The core-binding domain of the tyrosine recombinase XerD from Chlamydia trachomatis serovar D presents a mixed chemical surface. At this largely helical site, aliphatic and aromatic side chains lie among glutamates, lysines, a glutamine and a histidine. A binder has to cover the nonpolar groups while leaving the polar ones in contact with water or a suitable partner. All structures and effects on binding described here come from computation, and none has been measured.

Target sequence: LFHKRLIEQFTIFLSVDRGISPLSVQAYCQDVLLFLQRASIEATDRINQESVFLFVEKCHKAKESETTLARRLIALKVFFHFLK

Starting binder, a 93-residue miniprotein: SRLEKARRRLRRLEREPPDPDNAPFLLVYVYPHAVQIELAAAEGDPAAREALRRLERLWREMREAARRGDARGWHRAAIEALRVAVEYYERQQ

Predicted complex (target, then binder):
Amino acid sequence: LFHKRLIEQFTIFLSVDRGISPLSVQAYCQDVLLFLQRASIEATDRINQESVFLFVEKCHKAKESETTLARRLIALKVFFHFLK
Amino acid sequence: SRLEKARRRLRRLEREPPDPDNAPFLLVYVYPHAVQIELAAAEGDPAAREALRRLERLWREMREAARRGDARGWHRAAIEALRVAVEYYERQQ
Repeated sequence: LFHKRLIEQFTIFLSVDRGISPLSVQAYCQDVLLFLQRASIEATDRINQESVFLFVEKCHKAKESETTLARRLIALKVFFHFLK
Repeated sequence: SRLEKARRRLRRLEREPPDPDNAPFLLVYVYPHAVQIELAAAEGDPAAREALRRLERLWREMREAARRGDARGWHRAAIEALRVAVEYYERQQ
């Protein structure tokens, strides 16, 4: 439920406040959901520098390409801006 | 080239002040080079194996800086990781 509510809020931010296309919104939200899952985020106060580092470690263990990781980190940077 | 990219990224980070909001995302600059060195080390390149050992120490430092929320420590470790990559690429020429 925490992930669902947070992603819904982020979707509205991307769509309404930023005017981002539906396909791009879907991609950003998928990257953020993956972050919340791989970094085991259960509360907003767990979203910090350490959680991003843990996410990158998990992506590396999953053998994700550097290009894929770069795209995911761009989405996370937008997400961190949204959280402020 | 990978060398020119690594040099450009290193110069950029050396000029920028540490930024707590951006520190964890500096991995975008470091990760591609770490992957290249890891692949070369797996193929048996002795210089890549040495570079990889240096990167593994820096990775542990970055993990600790992340736990403390230490943006300055993270930024310095990212610079050092790029220096490792530049030195490695220069030896490959």

The starting binder engages mainly through its second and third helices. From helix 2, Phe25 lies against target Val52, Leu73, Leu76, Lys77 and Phe80, while Tyr31 and Glu38 hydrogen-bond to target His60. From helix 3, Trp59, Met62, Arg63 and Ala66 gather around target Phe53. Binder Asp21, Arg63 and Arg67 form salt bridges with target Lys84, Glu57 and Glu50, respectively.

## Variant 1: positions 38 and 67

E38D+R67E is predicted to bind more weakly than the starting design, which is retained. The shorter Asp38 keeps the hydrogen bond to target His60. In helix 3, however, Glu67 replaces a salt bridge to target Glu50 with a close approach of like charges. Repulsion is a plausible cause, although the substitutions are not tested separately.

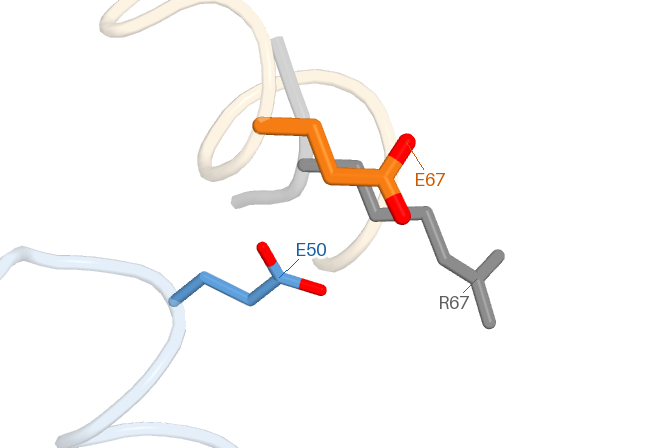
R67E beside target Glu50, with the old side chain in gray, the new one in orange and the target in blue. Throughout, dashed lines are the polar contacts of just the one model drawn; the description keeps to bonds found in a majority of the models.

## Variant 2: positions 27, 31 and 66

With L27I+Y31F+A66G, predicted affinity falls. Ile27 keeps contact with target Val56 and adds Phe53. Phe31, lacking the tyrosine hydroxyl, cannot hydrogen-bond to target His60 and also leaves Glu66 and Leu69. Gly66 gives up the binder's methyl contact with target Phe53, and the hydrogen bonds from binder Glu38 and Trp59 disappear. Any of these losses could outweigh the new packing.

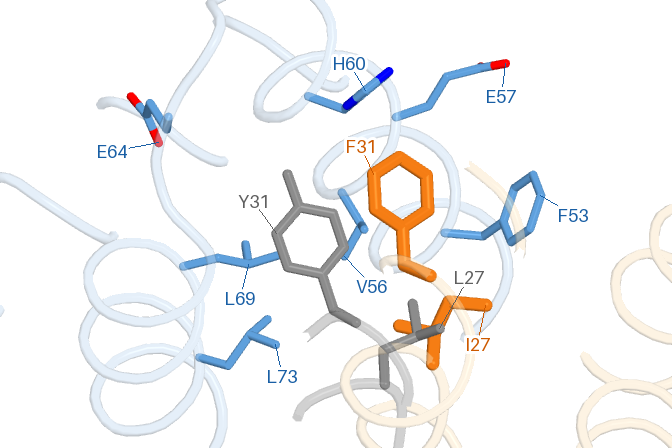
Y31F and L27I near target Phe53, Val56, His60 and Leu69.

## Variant 3: position 32

P32R is expected to reduce affinity. The compact Pro32 of helix 2 rests against target Glu66. An arginine might seem a natural partner for that carboxylate, but the variant cannot be placed reliably on the target, so there is no evidence of a salt bridge. Proline may matter for its fit or for the local shape of the helix.

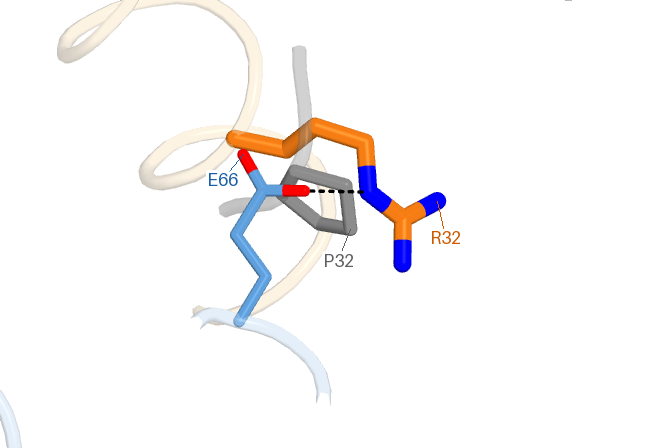
P32R next to target Glu66.

## Variant 4: position 9

R9N leaves predicted affinity essentially unchanged, and Arg9 is kept. Neither arginine nor asparagine at this helix 1 position makes lasting contact with the target, which probably explains why removing the charge matters so little.

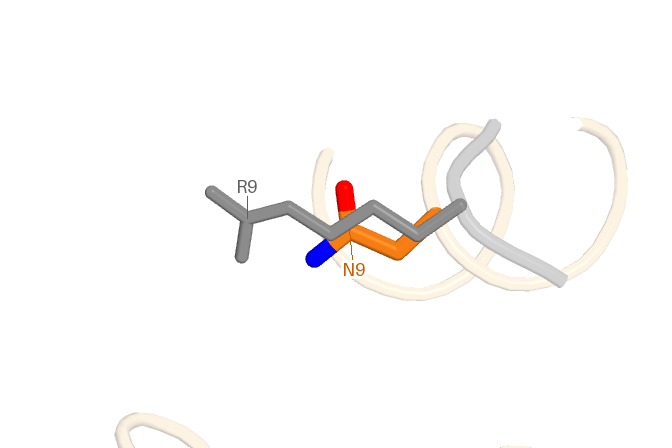
R9N, with no target residue near enough to draw.

## Variant 5: positions 31, 60 and 61

Y31S+R60E+E61R is predicted to bind more weakly. Binder positions 60 and 61 have no persistent target contacts beforehand, whereas Tyr31 hydrogen-bonds to target His60 and packs against His60, Glu66 and Leu69. Serine retains a hydroxyl but lacks the ring and its reach. This is the likeliest explanation, though the modelled complex is too uncertain to show new contacts.

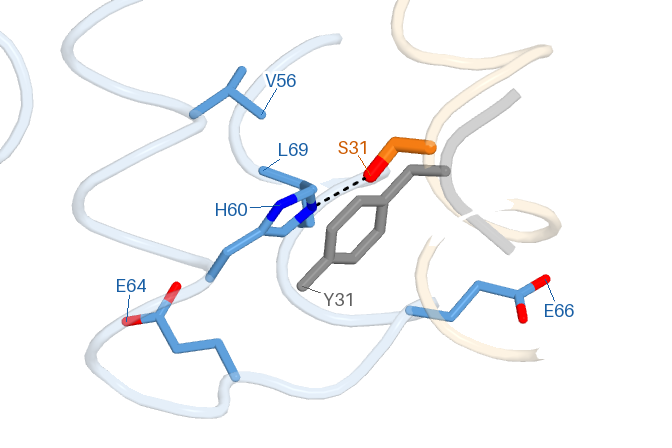
Y31S near target His60, Glu66 and Leu69.

## Variant 6: positions 28 and 61

V28L+E61R is expected to enhance affinity and becomes the best design so far. In helix 2, Leu28 keeps the valine's contacts with target Ala70 and Leu73 and extends to Ile74. Binder Tyr31 gains target Val56, while Phe25 slips off Val52 and Leu73. Fuller coverage of the nonpolar patch by leucine is a reasonable explanation, but Arg61 may contribute despite making no consistent contact.

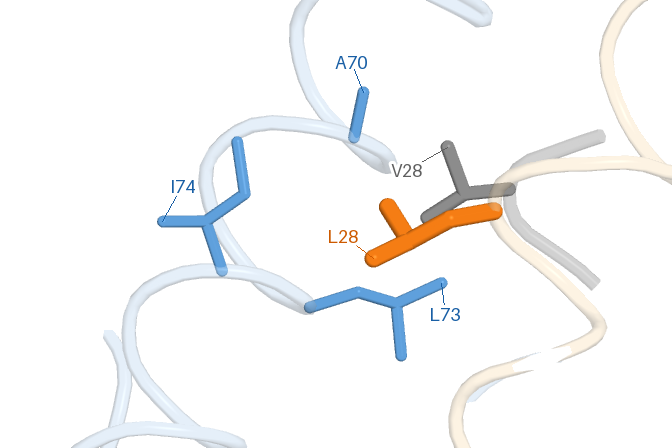
V28L against target Ala70, Leu73 and Ile74.

## Variant 7: position 5

Adding K5R makes no appreciable difference to predicted affinity, so it is not adopted here. The substitution preserves the positive charge at a helix 1 position where neither side chain engages the target.

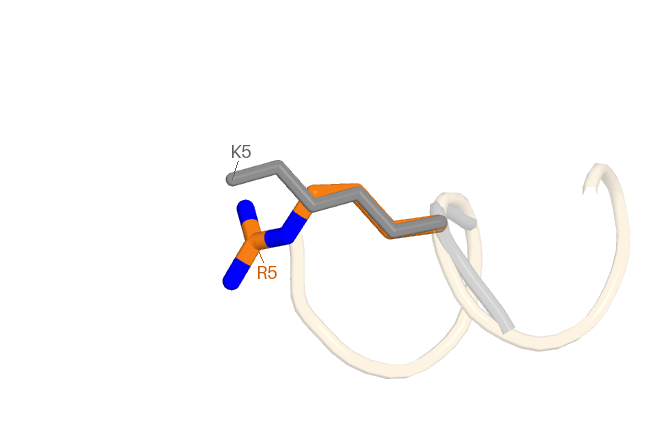
K5R, with no target residue close enough to appear.

## Variant 8: positions 5, 24 and 34

Predicted affinity rises with K5R+P24A+A34V, and all three substitutions enter the best design so far. Ala24, near the start of helix 2, preserves packing against target Gln49 and Val52. Unlike proline, it has a backbone NH, and the backbones of binder residues 23 and 24 now hydrogen-bond to Gln49. Binder Leu27 gains target Phe53, while the Asn22 bond to target Lys77 and the Leu28 contact with Ile74 lapse.

Arg5 and Val34 stay clear of the target, and K5R alone was neutral. P24A is therefore the likeliest contributor, though an indirect effect of Val34 remains possible.

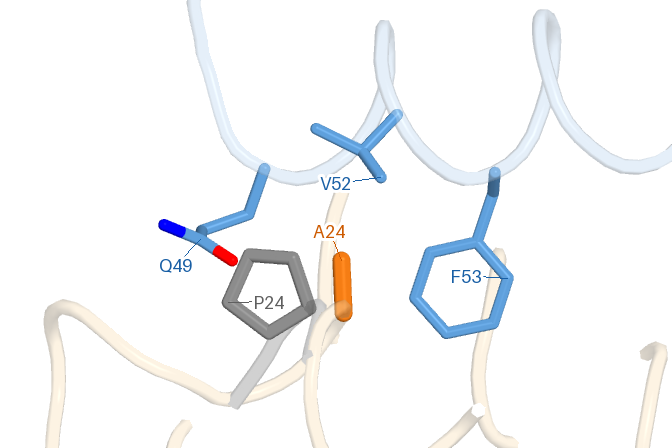
P24A beside target Gln49, Val52 and Phe53.

## Variant 9: positions 22, 27 and 61

N22F+L27E+R61E is predicted to bind much more weakly than the best design so far, and yields no dependable binding geometry. Beforehand, the loop residue Asn22 only grazes target Gln49 and Lys77, and Arg61 has no regular partner. Leu27, in contrast, covers target Phe53 and Val56. A carboxylate there would shed water without finding a countercharge, which may account for much of the loss.

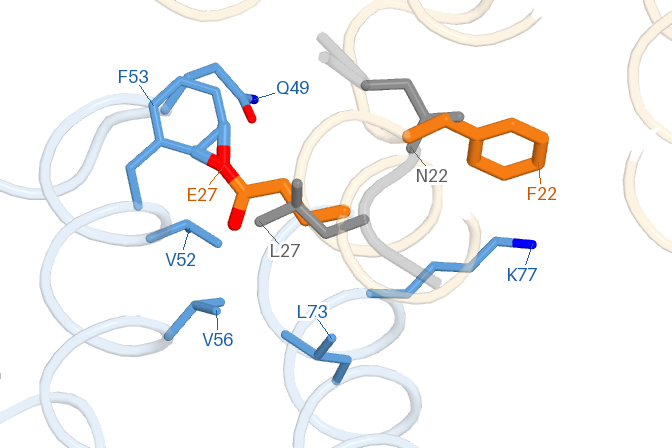
L27E and N22F near target Gln49, Phe53, Val56 and Lys77.

## Variant 10: positions 24 and 33

For A24F+H33F, predicted affinity falls sharply. Phe24 still touches target Val52 but loses both the packing and the backbone bond to Gln49, reaching instead to Lys77 and Phe80, which are partners of binder Phe25. Position 33 stays off the target. The ring at 24 seems too bulky for alanine's place, and a new salt bridge from binder Arg63 to target Glu50 does not compensate.

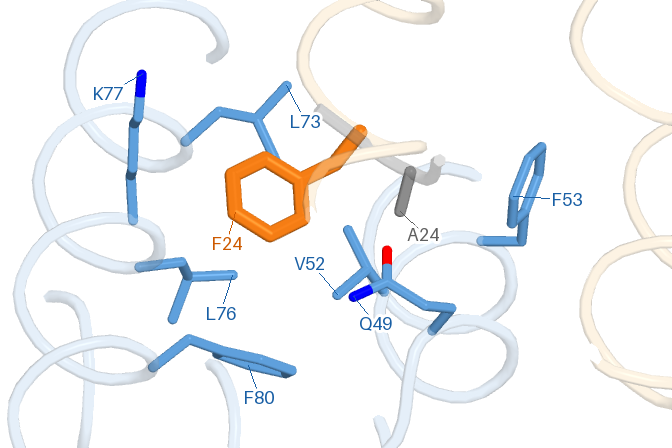
A24F among target Gln49, Val52, Lys77 and Phe80.

## Variant 11: positions 24 and 25

A24D+F25N is expected to reduce affinity greatly. Both new residues find target Lys77, Asp24 through a salt bridge and Asn25 through a hydrogen bond. Gone are the Ala24 bond to target Gln49, the broad nonpolar packing of Phe25, and the salt bridge from binder Asp21 to target Lys84. Polar pairings, which compete with water, appear to be a poor exchange for a buried aromatic ring.

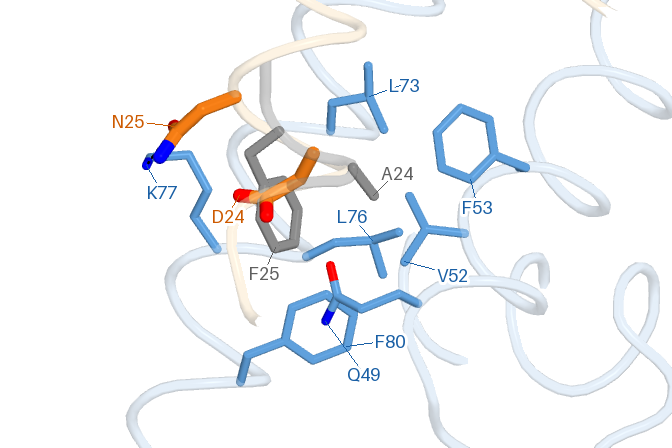
A24D and F25N near target Val52, Leu73, Leu76, Lys77 and Phe80.

## Variant 12: positions 5, 24 and 28

R5K+A24P+L28V restores three starting residues and is predicted to bind far more weakly. Lys5 makes no contact. Pro24 still packs against target Gln49 and Val52, but the backbone bonds from binder residues 23 and 24 vanish, and Val28 touches Ala70 without reaching Leu73. Since Val34 and Arg61 remain, the result supports Ala24 and Leu28 as a useful pair, without dividing the credit between them.

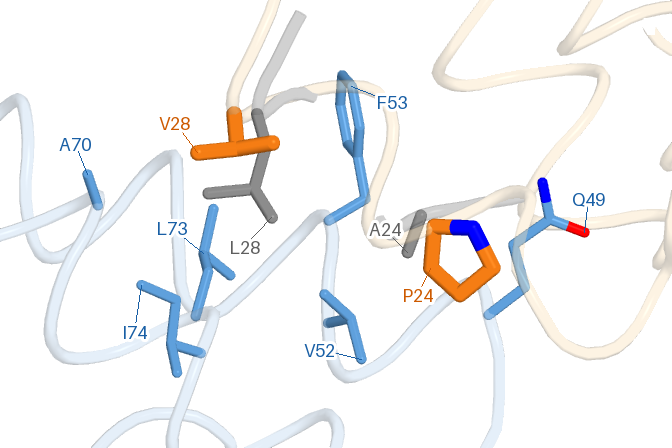
A24P and L28V near target Gln49, Val52, Ala70 and Leu73.

## Variant 13: positions 24 and 28

With A24D+L28S, predicted affinity drops steeply and the binder's placement becomes uncertain. Ala24 had covered target Val52 and bonded to Gln49, while Leu28 had covered Ala70 and Leu73. Introducing a charge at one point and a small polar group at the other probably deprives helix 2 of much of its hydrophobic support.

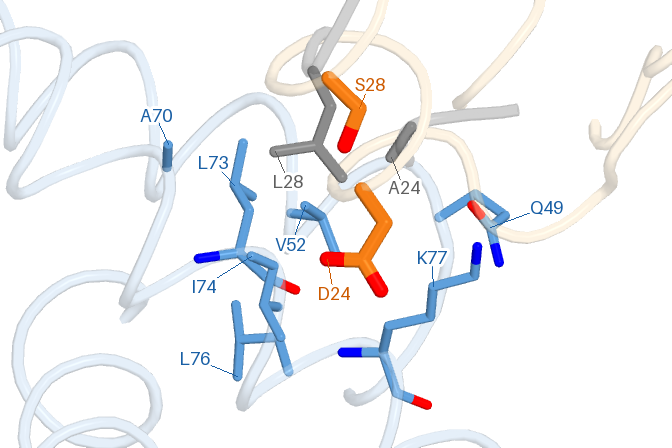
A24D and L28S laid onto the earlier design's pose, near target Gln49, Val52, Ala70 and Leu73.

## Variant 14: position 74

W74F is predicted to bind much more tightly and becomes the best design so far. In the preceding design, Trp74 of helix 4 lies against target Gln49. Phe74 instead meets target Phe53, joining the helix 3 residues around that ring. The gain belongs to this single substitution, perhaps because the smaller ring fits the cluster better. The contact alone is an incomplete explanation, since Trp74 also touches Phe53 in the starting design.

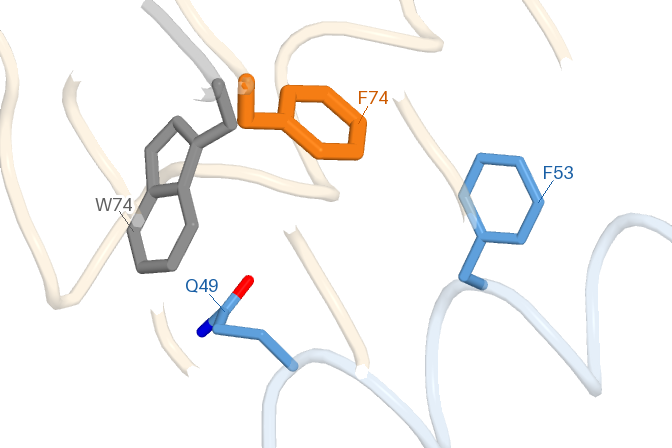
W74F beside target Gln49 and Phe53.

## Variant 15: positions 23 and 66

A23L+A66K is expected to reduce affinity markedly. Binder Ala23 sits against target Gln49, and Ala66 against Phe53. Both replacements need more room, and lysine also brings a charge to the aromatic cluster. Crowding is plausible, but no trustworthy arrangement of the complex emerges to confirm it.

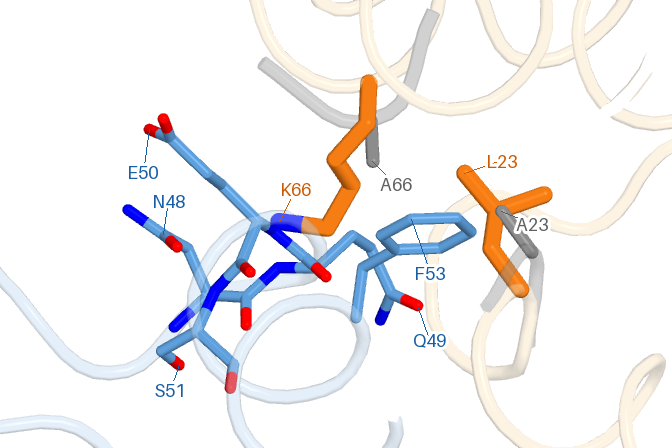
A66K and A23L laid onto the earlier design's pose, near target Gln49, Glu50 and Phe53.

## Variant 16: positions 28 and 63

Predicted affinity falls with L28F+R63M. Phe28 retains target Ala70 and Leu73 and adds Ile74. Met63 still packs against target Phe53 but cannot form arginine's salt bridge to Glu57, and binder Ala23 loses contact with target Gln49. The missing ion pair may be responsible, although a poorer fit of the rigid Phe28 ring cannot be excluded.

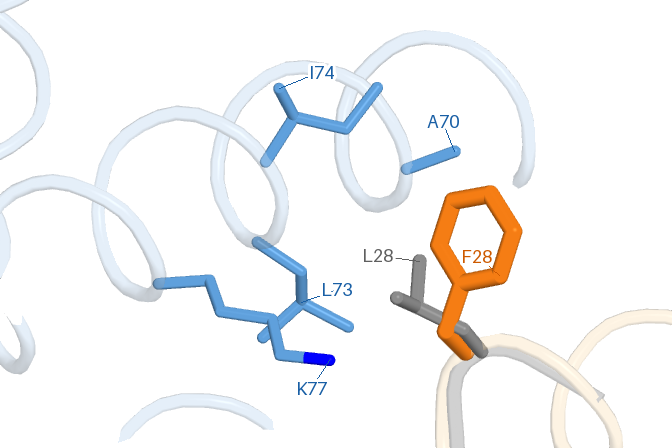
L28F near target Ala70, Leu73, Ile74 and Lys77.

## Variant 17: positions 28 and 38

L28N+E38K is predicted to bind far more weakly, with no well-defined position on the target. Asparagine approaches leucine in size but presents a polar amide to target Ala70 and Leu73. Lys38 removes the carboxylate that hydrogen-bonded to target His60. Either mismatch could explain the result.

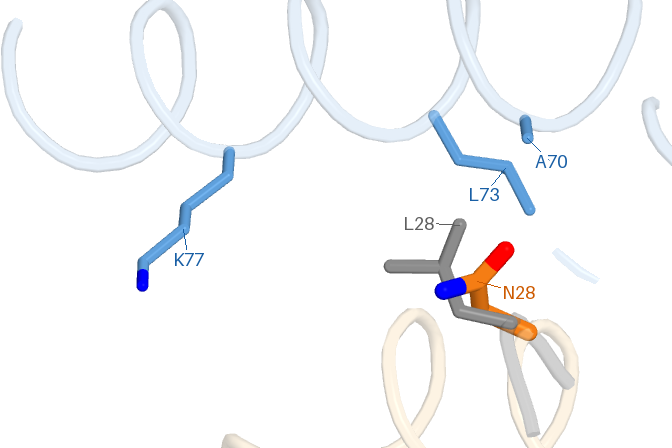
L28N near target Ala70, Leu73 and Lys77.

## Variant 18: positions 24 and 63

A24T+R63F brings a large fall in predicted affinity. Thr24 keeps the backbone bond to target Gln49 and adds a side-chain bond, but loses alanine's contact with Phe53. Phe63 packs against target Phe53 and Leu54 at the cost of the Glu57 salt bridge, and binder Trp59 no longer packs against Glu57. As in variant 16, a nonpolar residue at 63 accompanies a loss, though the branched Thr24 may also fit poorly.

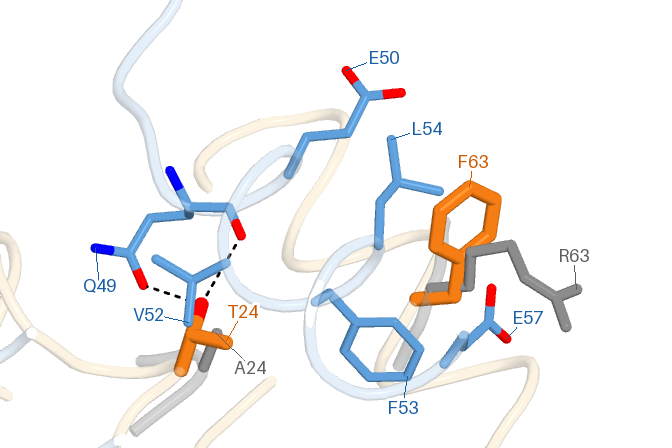
A24T and R63F near target Gln49, Phe53, Leu54 and Glu57.

## Variant 19: positions 20, 67 and 74

P20K+R67E+F74W is expected to reduce affinity substantially. Binder loop position 20 only brushes target Gln49 with either residue, while Glu67 again sets a negative charge beside target Glu50. Trp74 keeps contact with target Phe53, but binder Ala66 loses it and Ala23 leaves Gln49. This is consistent with the larger indole disturbing nearby packing, possibly compounded by charge repulsion.

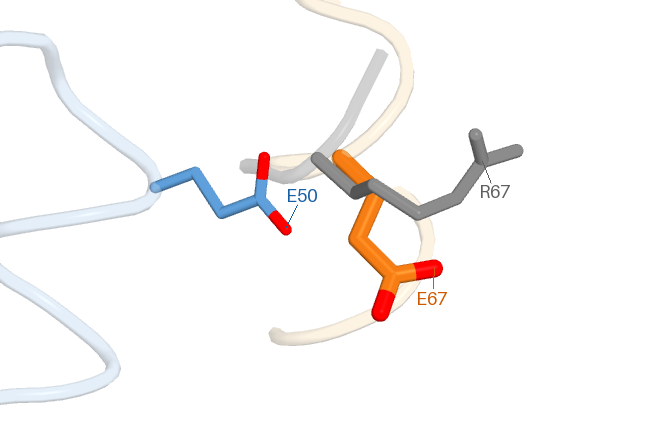
R67E next to target Glu50.

## The resulting design

The best design overall is variant 14, carrying K5R+P24A+V28L+A34V+E61R+W74F. It is predicted to bind much more tightly than the starting design, and its interface is modelled with confidence.

Final sequence: SRLERARRRLRRLEREPPDPDNAAFLLLYVYPHVVQIELAAAEGDPAAREALRRLERLWRRMREAARRGDARGFHRAAIEALRVAVEYYERQQ

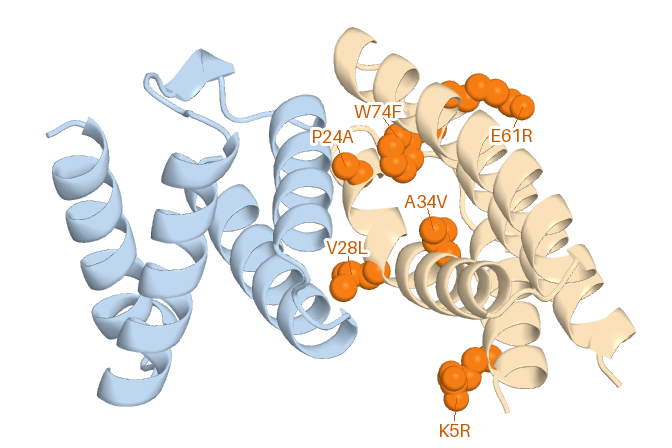
The final complex, with the target in pale blue, the binder in pale orange and side chains that differ from the start as orange spheres.

## What the site asks of a binder

The predictions favor a nonpolar core with closely fitted side chains. On binder helix 2, this means Phe25 against target Val52, Leu73, Leu76, Lys77 and Phe80, Leu27 over Phe53 and Val56, and Leu28 over Ala70 and Leu73. Position 24 does best as alanine, which is small and leaves its backbone free to bond to target Gln49. Around target Phe53, the predictions favor retaining binder Trp59, Met62 and the small Ala66, with phenylalanine at 74, the one improvement traced to a single substitution.

At the edges, the favored designs keep matched polar partners: binder Tyr31 and Glu38 for target His60, Arg63 and Trp59 for Glu57, Asp21 for Lys84, and Arg67 near Glu50. Binder positions 5 and 9 tolerate the changes tried.

The predictions argue against arginine in place of Pro32. On evidence from combined substitutions, they also disfavor polar residues at binder positions 25, 27 and 28, extra bulk at 23, 24 and 66, removal of the tyrosine at 31, a nonpolar residue at 63, and a negative charge at 67.